# A nanobody against ribosomal protein uS5c

The starting design is a 120-residue nanobody set against strands, a helix and a loop of the small ribosomal subunit protein uS5c from Cyanidium caldarium.

Target sequence: MSRDTSANSSGQQNYTWSERVIQITRVTKVVKGGKKLSFRAIIVIGNNQGSVGVGVGKASDVIGAVKKGVSDCKKQIIEFPLTSSSTISHAVEGRFGAASVILKPSVQGSGVIAGGAMRTVIELSGIKNIVAKQLGTKNHLNNAKATINALSKLNSKSSQLSLMSFSN

Starting binder sequence: ELQLVESGGGLVQAGGSLTVSCAASGDVDKILIMGWSRQAPGKERELVAEIDKDGTKKYADTVKGRFTISRDNAKNTLYLQMNSLKPEDTAMYYCAALVRFNRDAGILHWGQGTQVTVSG

Numbering is sequential along each chain and follows no antibody scheme. The binder's CDR3 lies along the target strand carrying R20 and V21, where binder G106 makes a backbone-to-backbone hydrogen bond with V21. Binder I33, L47, A96 and L108 gather around target I63 on the helix, while E50 and K58 of CDR2 meet the target loop at D61.

All structures and binding outcomes here are computed predictions, untested by experiment. Each step is compared with the parent, the best design up to that point.

## 1. A105L

Binder A105, in CDR3, rests against target R20. Carrying A105L, the binder is predicted to bind far less readily, and the change is dropped. No reliable pose emerges. Leucine is probably too bulky for this place beside the strand.

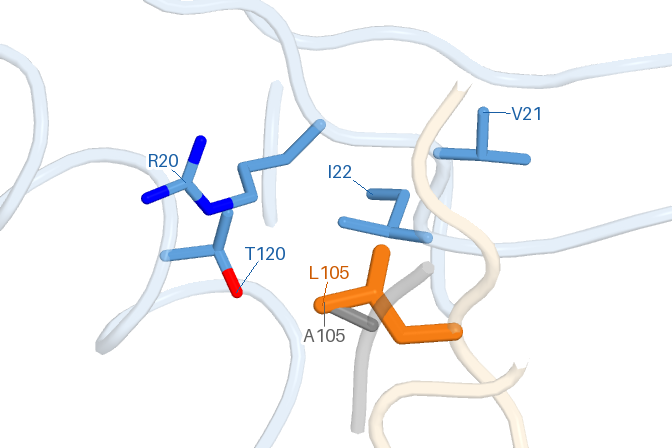
A105L laid onto the parent's pose, with the old side chain gray, the new one orange, and target R20, V21, I22 and T120 blue. In every panel, a dashed line is a polar contact in that particular model; the text goes by what most predictions agree on, which may be fewer bonds.

## 2. A105T

The same alanine beside target R20 now becomes threonine. Once A105T is made, the binder is expected to grip more tightly, and this variant becomes the parent. T105 keeps the R20 contact and also reaches target I22. A compact side chain with a hydroxyl seems to suit this partly polar surface.

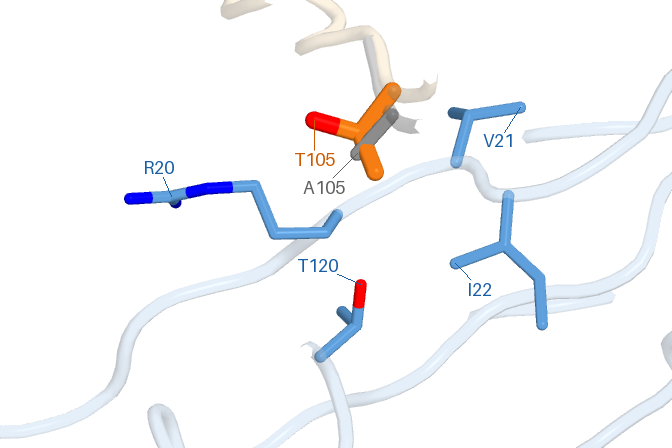
A105T beside target R20, V21, I22 and T120.

## 3. L108Y

Binder L108, in CDR3, lies against I63 and V66 of the target helix. With L108Y in place, predicted binding is far weaker, so leucine stays. The variant cannot be placed with confidence. A long, rigid ring with a polar tip probably fits this aliphatic patch poorly.

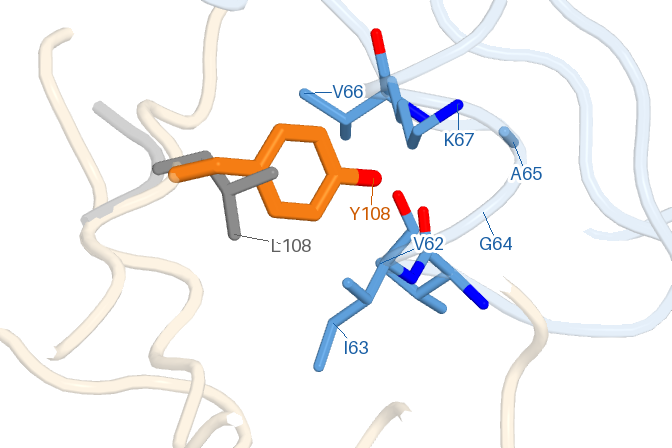
L108Y laid onto the parent's pose, near target V62, I63, V66 and K67.

## 4. D104K

In the current parent, binder D104 of CDR3 only grazes target V21 and I22. With D104K, the modelled hold loosens greatly, and the change is rejected. There is no dependable pose, and the old contacts do not explain the loss. Repulsion between lysine and target R20 is one possibility.

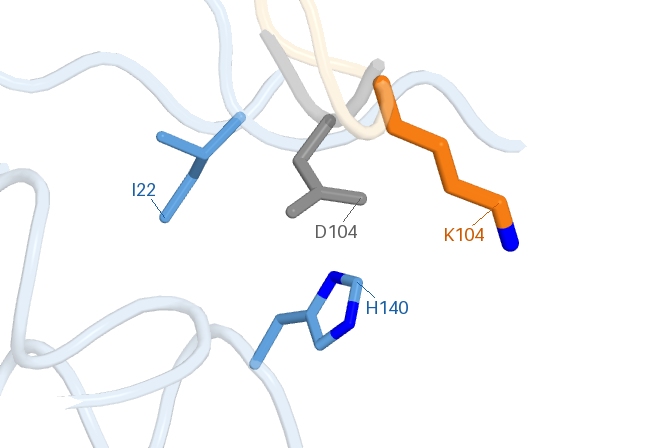
D104K laid onto the parent's pose, with target I22 and H140.

## 5. E50W

Binder E50 hydrogen-bonds to the backbone of target V62 and I63, while touching the similarly charged target D61. Adding E50W should make binding far weaker, so the parent stands. No convincing complex forms in the model. Tryptophan removes the like-charge pairing, but its bulk and the loss of glutamate's hydrogen bonds probably cost much more.

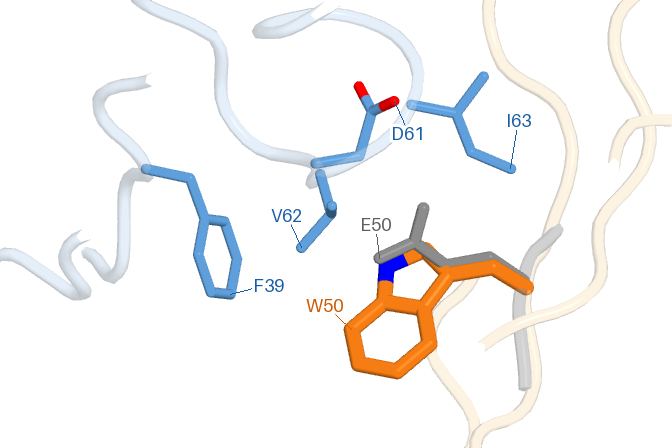
E50W laid onto the parent's pose, among target F39, D61, V62 and I63.

## 6. F101L and T105N

Binder F101 and T105 both contact target R20, and T105 also meets I22. Given F101L and T105N together, the binder is predicted to engage far less readily, and neither is kept. The pose becomes uncertain. Either change could disturb CDR3 around R20, and this step cannot separate them.

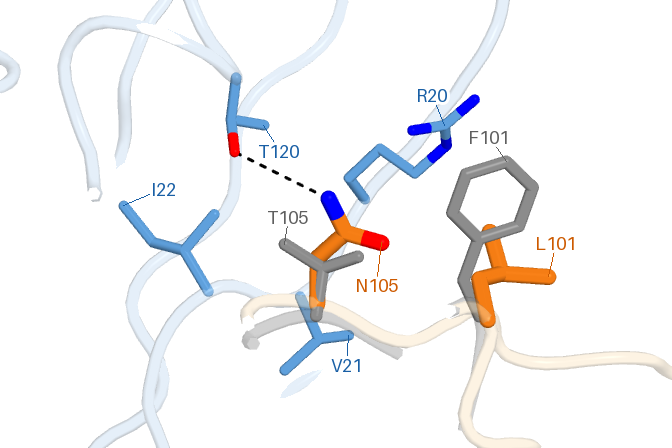
F101L and T105N with target R20, V21, I22 and T120.

## 7. K58D

Binder K58 hydrogen-bonds to the backbone of target S60 and leans on D61. Once K58D is made, the computed grip is far looser, so lysine remains. D58 scarcely reaches either residue. The shorter side chain loses the hydrogen bond, and its negative charge is probably unwelcome near target D61.

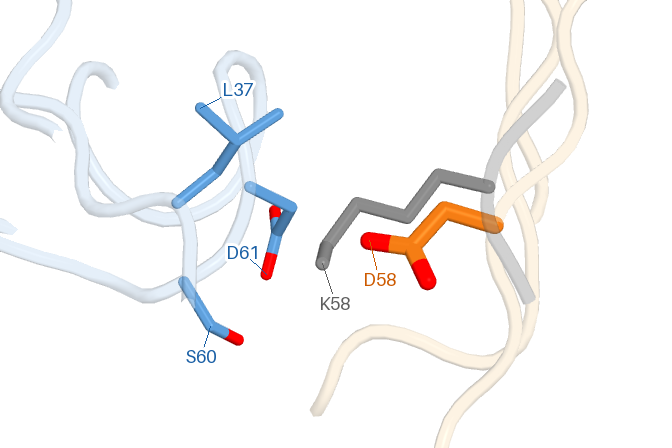
K58D near target L37, S60 and D61.

## 8. G35A

Binder G35, in CDR1, makes only glancing contact with target I63. With G35A in place, modelled binding is far weaker, and glycine is retained. The variant has no trustworthy pose. Glycine may leave room that I63 needs, so that even a methyl group intrudes.

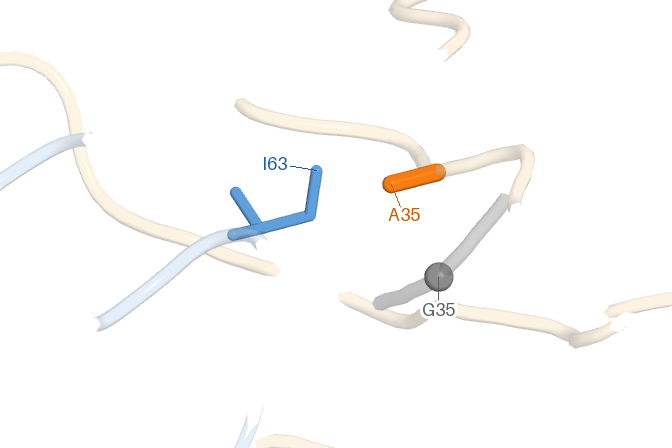
G35A beside target I63.

## 9. M34I

Neighbouring binder M34 also just brushes target I63. With M34I, the predicted hold is essentially unchanged, and the parent keeps methionine. I34 has equally little contact, which suggests that this side chain mainly serves the nanobody's own fold.

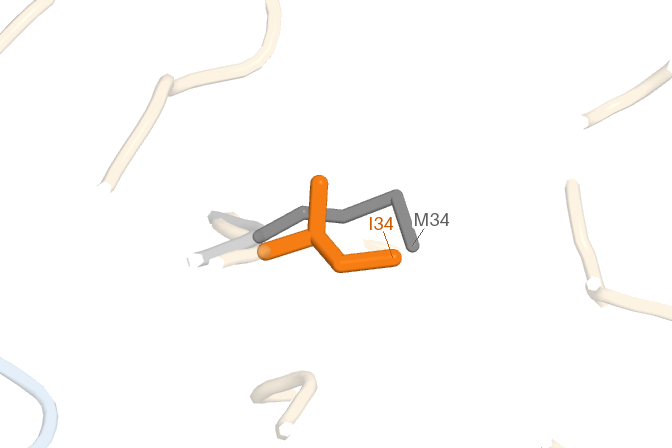
M34I, with no target residue close enough to be drawn.

## 10. G106M

Binder G106 touches target V21 through its backbone hydrogen bond. Adding G106M should make binding tighter, and the change is carried forward. M106 preserves the bond and lays its side chain on target V21 and I24. The gain probably comes from adding hydrophobic packing where the backbone is already anchored.

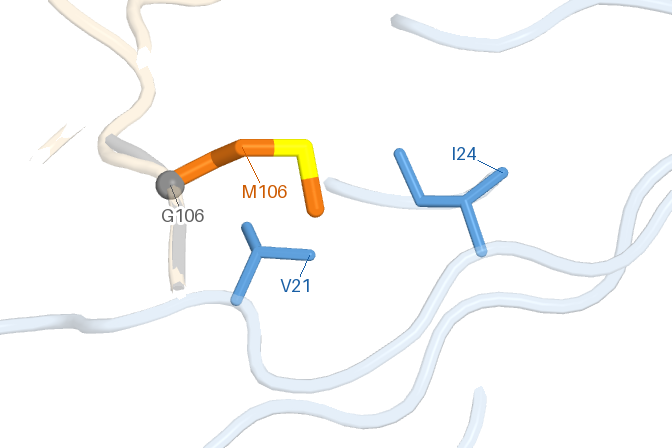
G106M with target V21 and I24.

## 11. M106F

The new binder M106, on target V21 and I24, is exchanged for phenylalanine. Bearing M106F, the binder is predicted to bind much as before, so methionine stays. F106 keeps the backbone bond and V21 packing but loses I24, and binder I107 comes away from target R20. Covering V21, which both side chains do, may be what matters most.

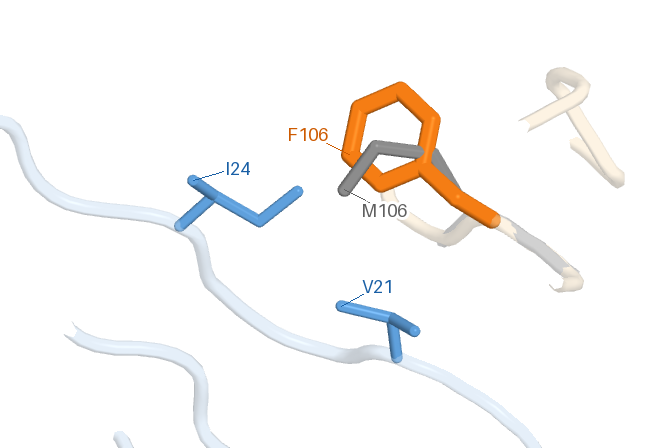
M106F with target V21 and I24.

## 12. F101P

Binder F101 rests on target R20. Once F101P is made, the binder is expected to grip far more loosely, and the change is discarded. No pose can be assigned reliably. Proline restricts the backbone and removes its amide hydrogen, which may distort CDR3.

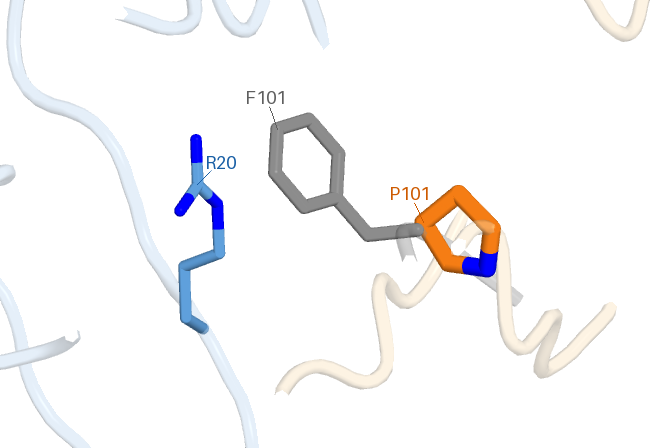
F101P beside target R20.

## 13. M34L

Binder M34, at the margin of contact with target I63, now becomes leucine. With M34L in place, computed binding is about the same, and the parent is retained. L34 likewise hardly meets I63. Hydrophobic residues of similar size appear interchangeable here.

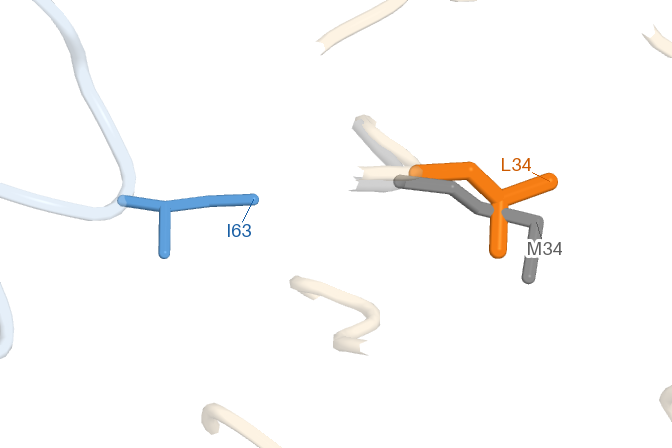
M34L near target I63.

## 14. T105S

Binder T105 contacts target R20 and I22. With T105S, the modelled hold stays about level, and threonine remains. S105 touches R20 but not I22, while binder D104 gains a contact with target G116. The I22 contact thus seems dispensable, and the small size and hydroxyl shared by serine and threonine may count for more.

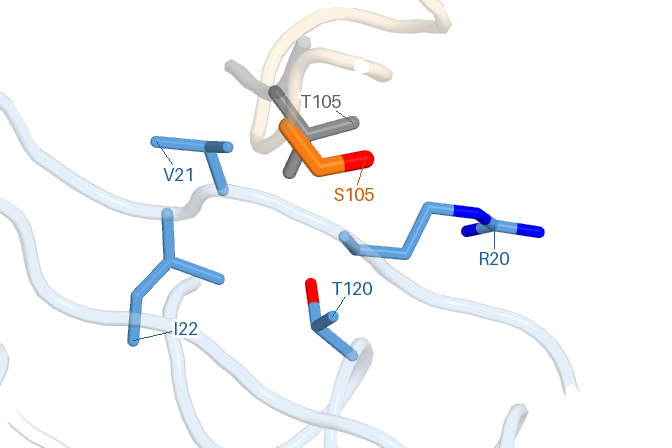
T105S beside target R20, V21, I22 and T120.

## 15. K58W

Binder K58, bonded to the target's S60 backbone and touching D61, becomes tryptophan. Adding K58W should make binding weaker, so it is set aside. W58 hydrogen-bonds to S60 and lies against S60 and D61, and binder L47 gains contact with target I63. These contacts do not explain the decline, though the large ring may be awkward to accommodate.

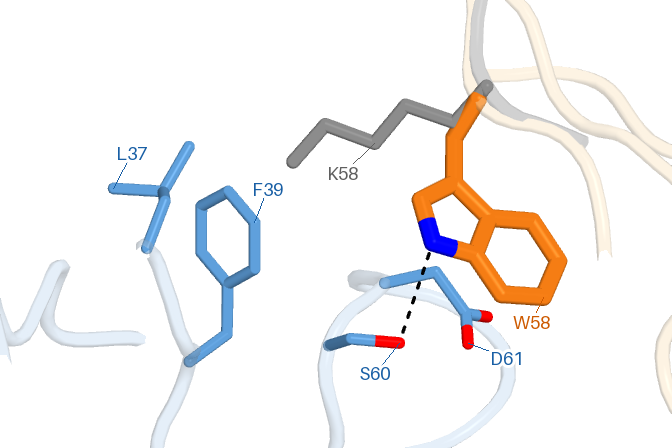
K58W among target L37, F39, S60 and D61.

## 16. K58I and I107V

Binder K58 meets target S60 and D61, while binder I107, in CDR3, touches target R20. With both K58I and I107V, the binder is predicted to bind more readily, and the pair is carried forward. I58 gives up the S60 hydrogen bond and sits against target F39 and D61, and V107 still contacts R20. Binder R45 loses a backbone hydrogen bond to target K67. Hydrophobic contact with F39 is a plausible benefit, but neither change can be credited alone.

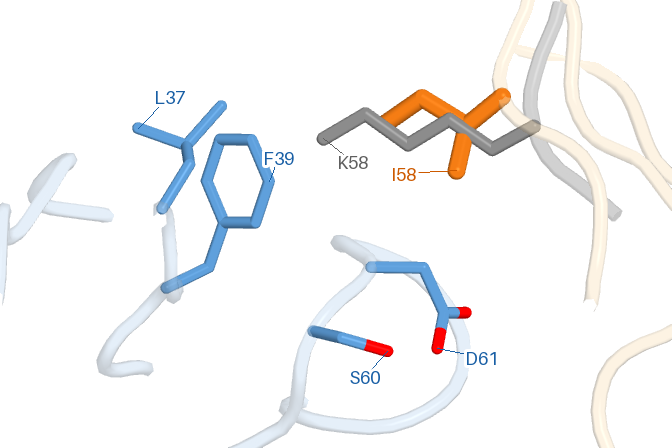
K58I among target L37, F39, S60 and D61.

## 17. F101E

Binder F101, still against target R20, becomes glutamate. Once F101E is made, the predicted grip is about as tight as the parent's, so phenylalanine stays. E101 lies along R20 and forms a salt bridge with it, while binder T105 loses target I22. Charge pairing and aromatic packing appear to be comparable ways of meeting this arginine.

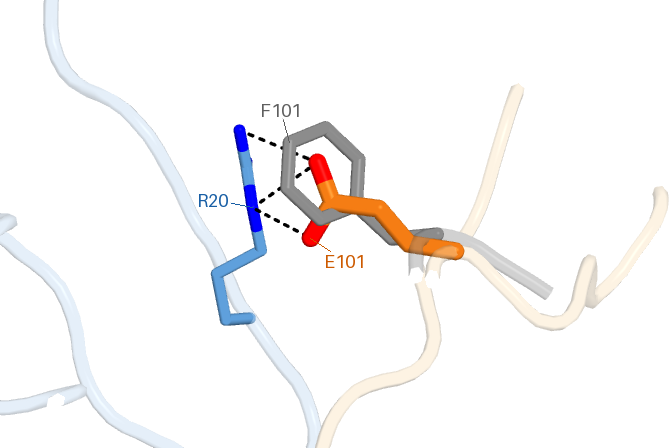
F101E beside target R20.

## 18. G35L

Binder G35, which only skims target I63, is replaced by leucine. With G35L in place, predicted binding is far weaker, and the change is rejected. L35 presses on I63 and the pose shifts. CDR3 picks up contacts with target Q23, I24 and G116, but binder I33 leaves I63 and binder E50 moves away from target D61. As with alanine, the likely problem is that a side chain takes space the helix needs.

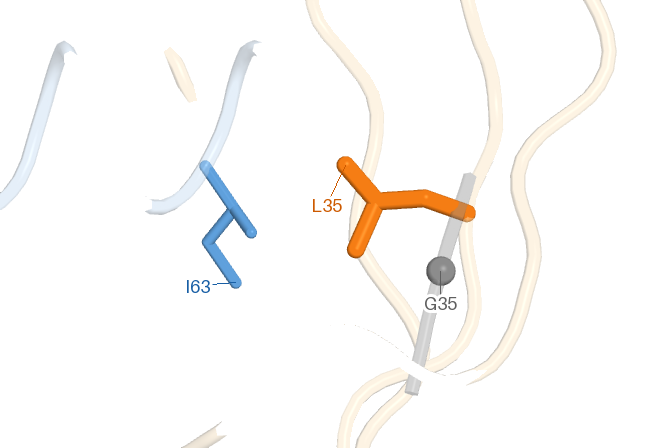
G35L beside target I63.

## The resulting design

The best design is that of step 16, which carries K58I, A105T, G106M and I107V. It is predicted to bind far better than the start, with a confidently modelled interface.

Final binder sequence: ELQLVESGGGLVQAGGSLTVSCAASGDVDKILIMGWSRQAPGKERELVAEIDKDGTKIYADTVKGRFTISRDNAKNTLYLQMNSLKPEDTAMYYCAALVRFNRDTMVLHWGQGTQVTVSG

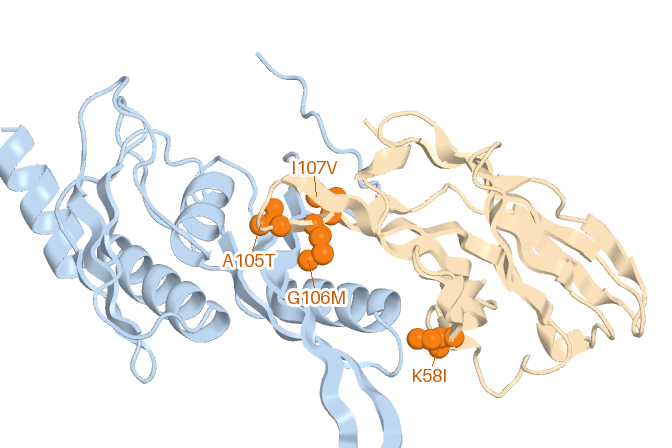
The whole final complex, with the target pale blue, the binder pale orange and the side chains that differ from the start as orange spheres.

## What this target wants from a binder

At the target helix, the predictions favor a close hydrophobic surround for I63, supplied by binder I33, A96, L108 and W110, with glycine at 35 and with E50 bonding to the backbone of target V62 and I63. They disfavor alanine or leucine at 35, tyrosine at 108 and tryptophan at 50. Binder position 34 accepts methionine, isoleucine or leucine. Beside target F39 and D61, isoleucine at binder 58 is favored, at least together with valine at 107, while tryptophan and especially aspartate are disfavored.

Along the target strand, the predictions favor a backbone hydrogen bond from binder 106 to target V21, reinforced by a hydrophobic side chain such as methionine or phenylalanine. Around target R20 they favor threonine or serine at binder 105, and phenylalanine or glutamate at 101. Leucine at 105, proline at 101 and lysine in place of binder D104 are each predicted to cost much of the binding.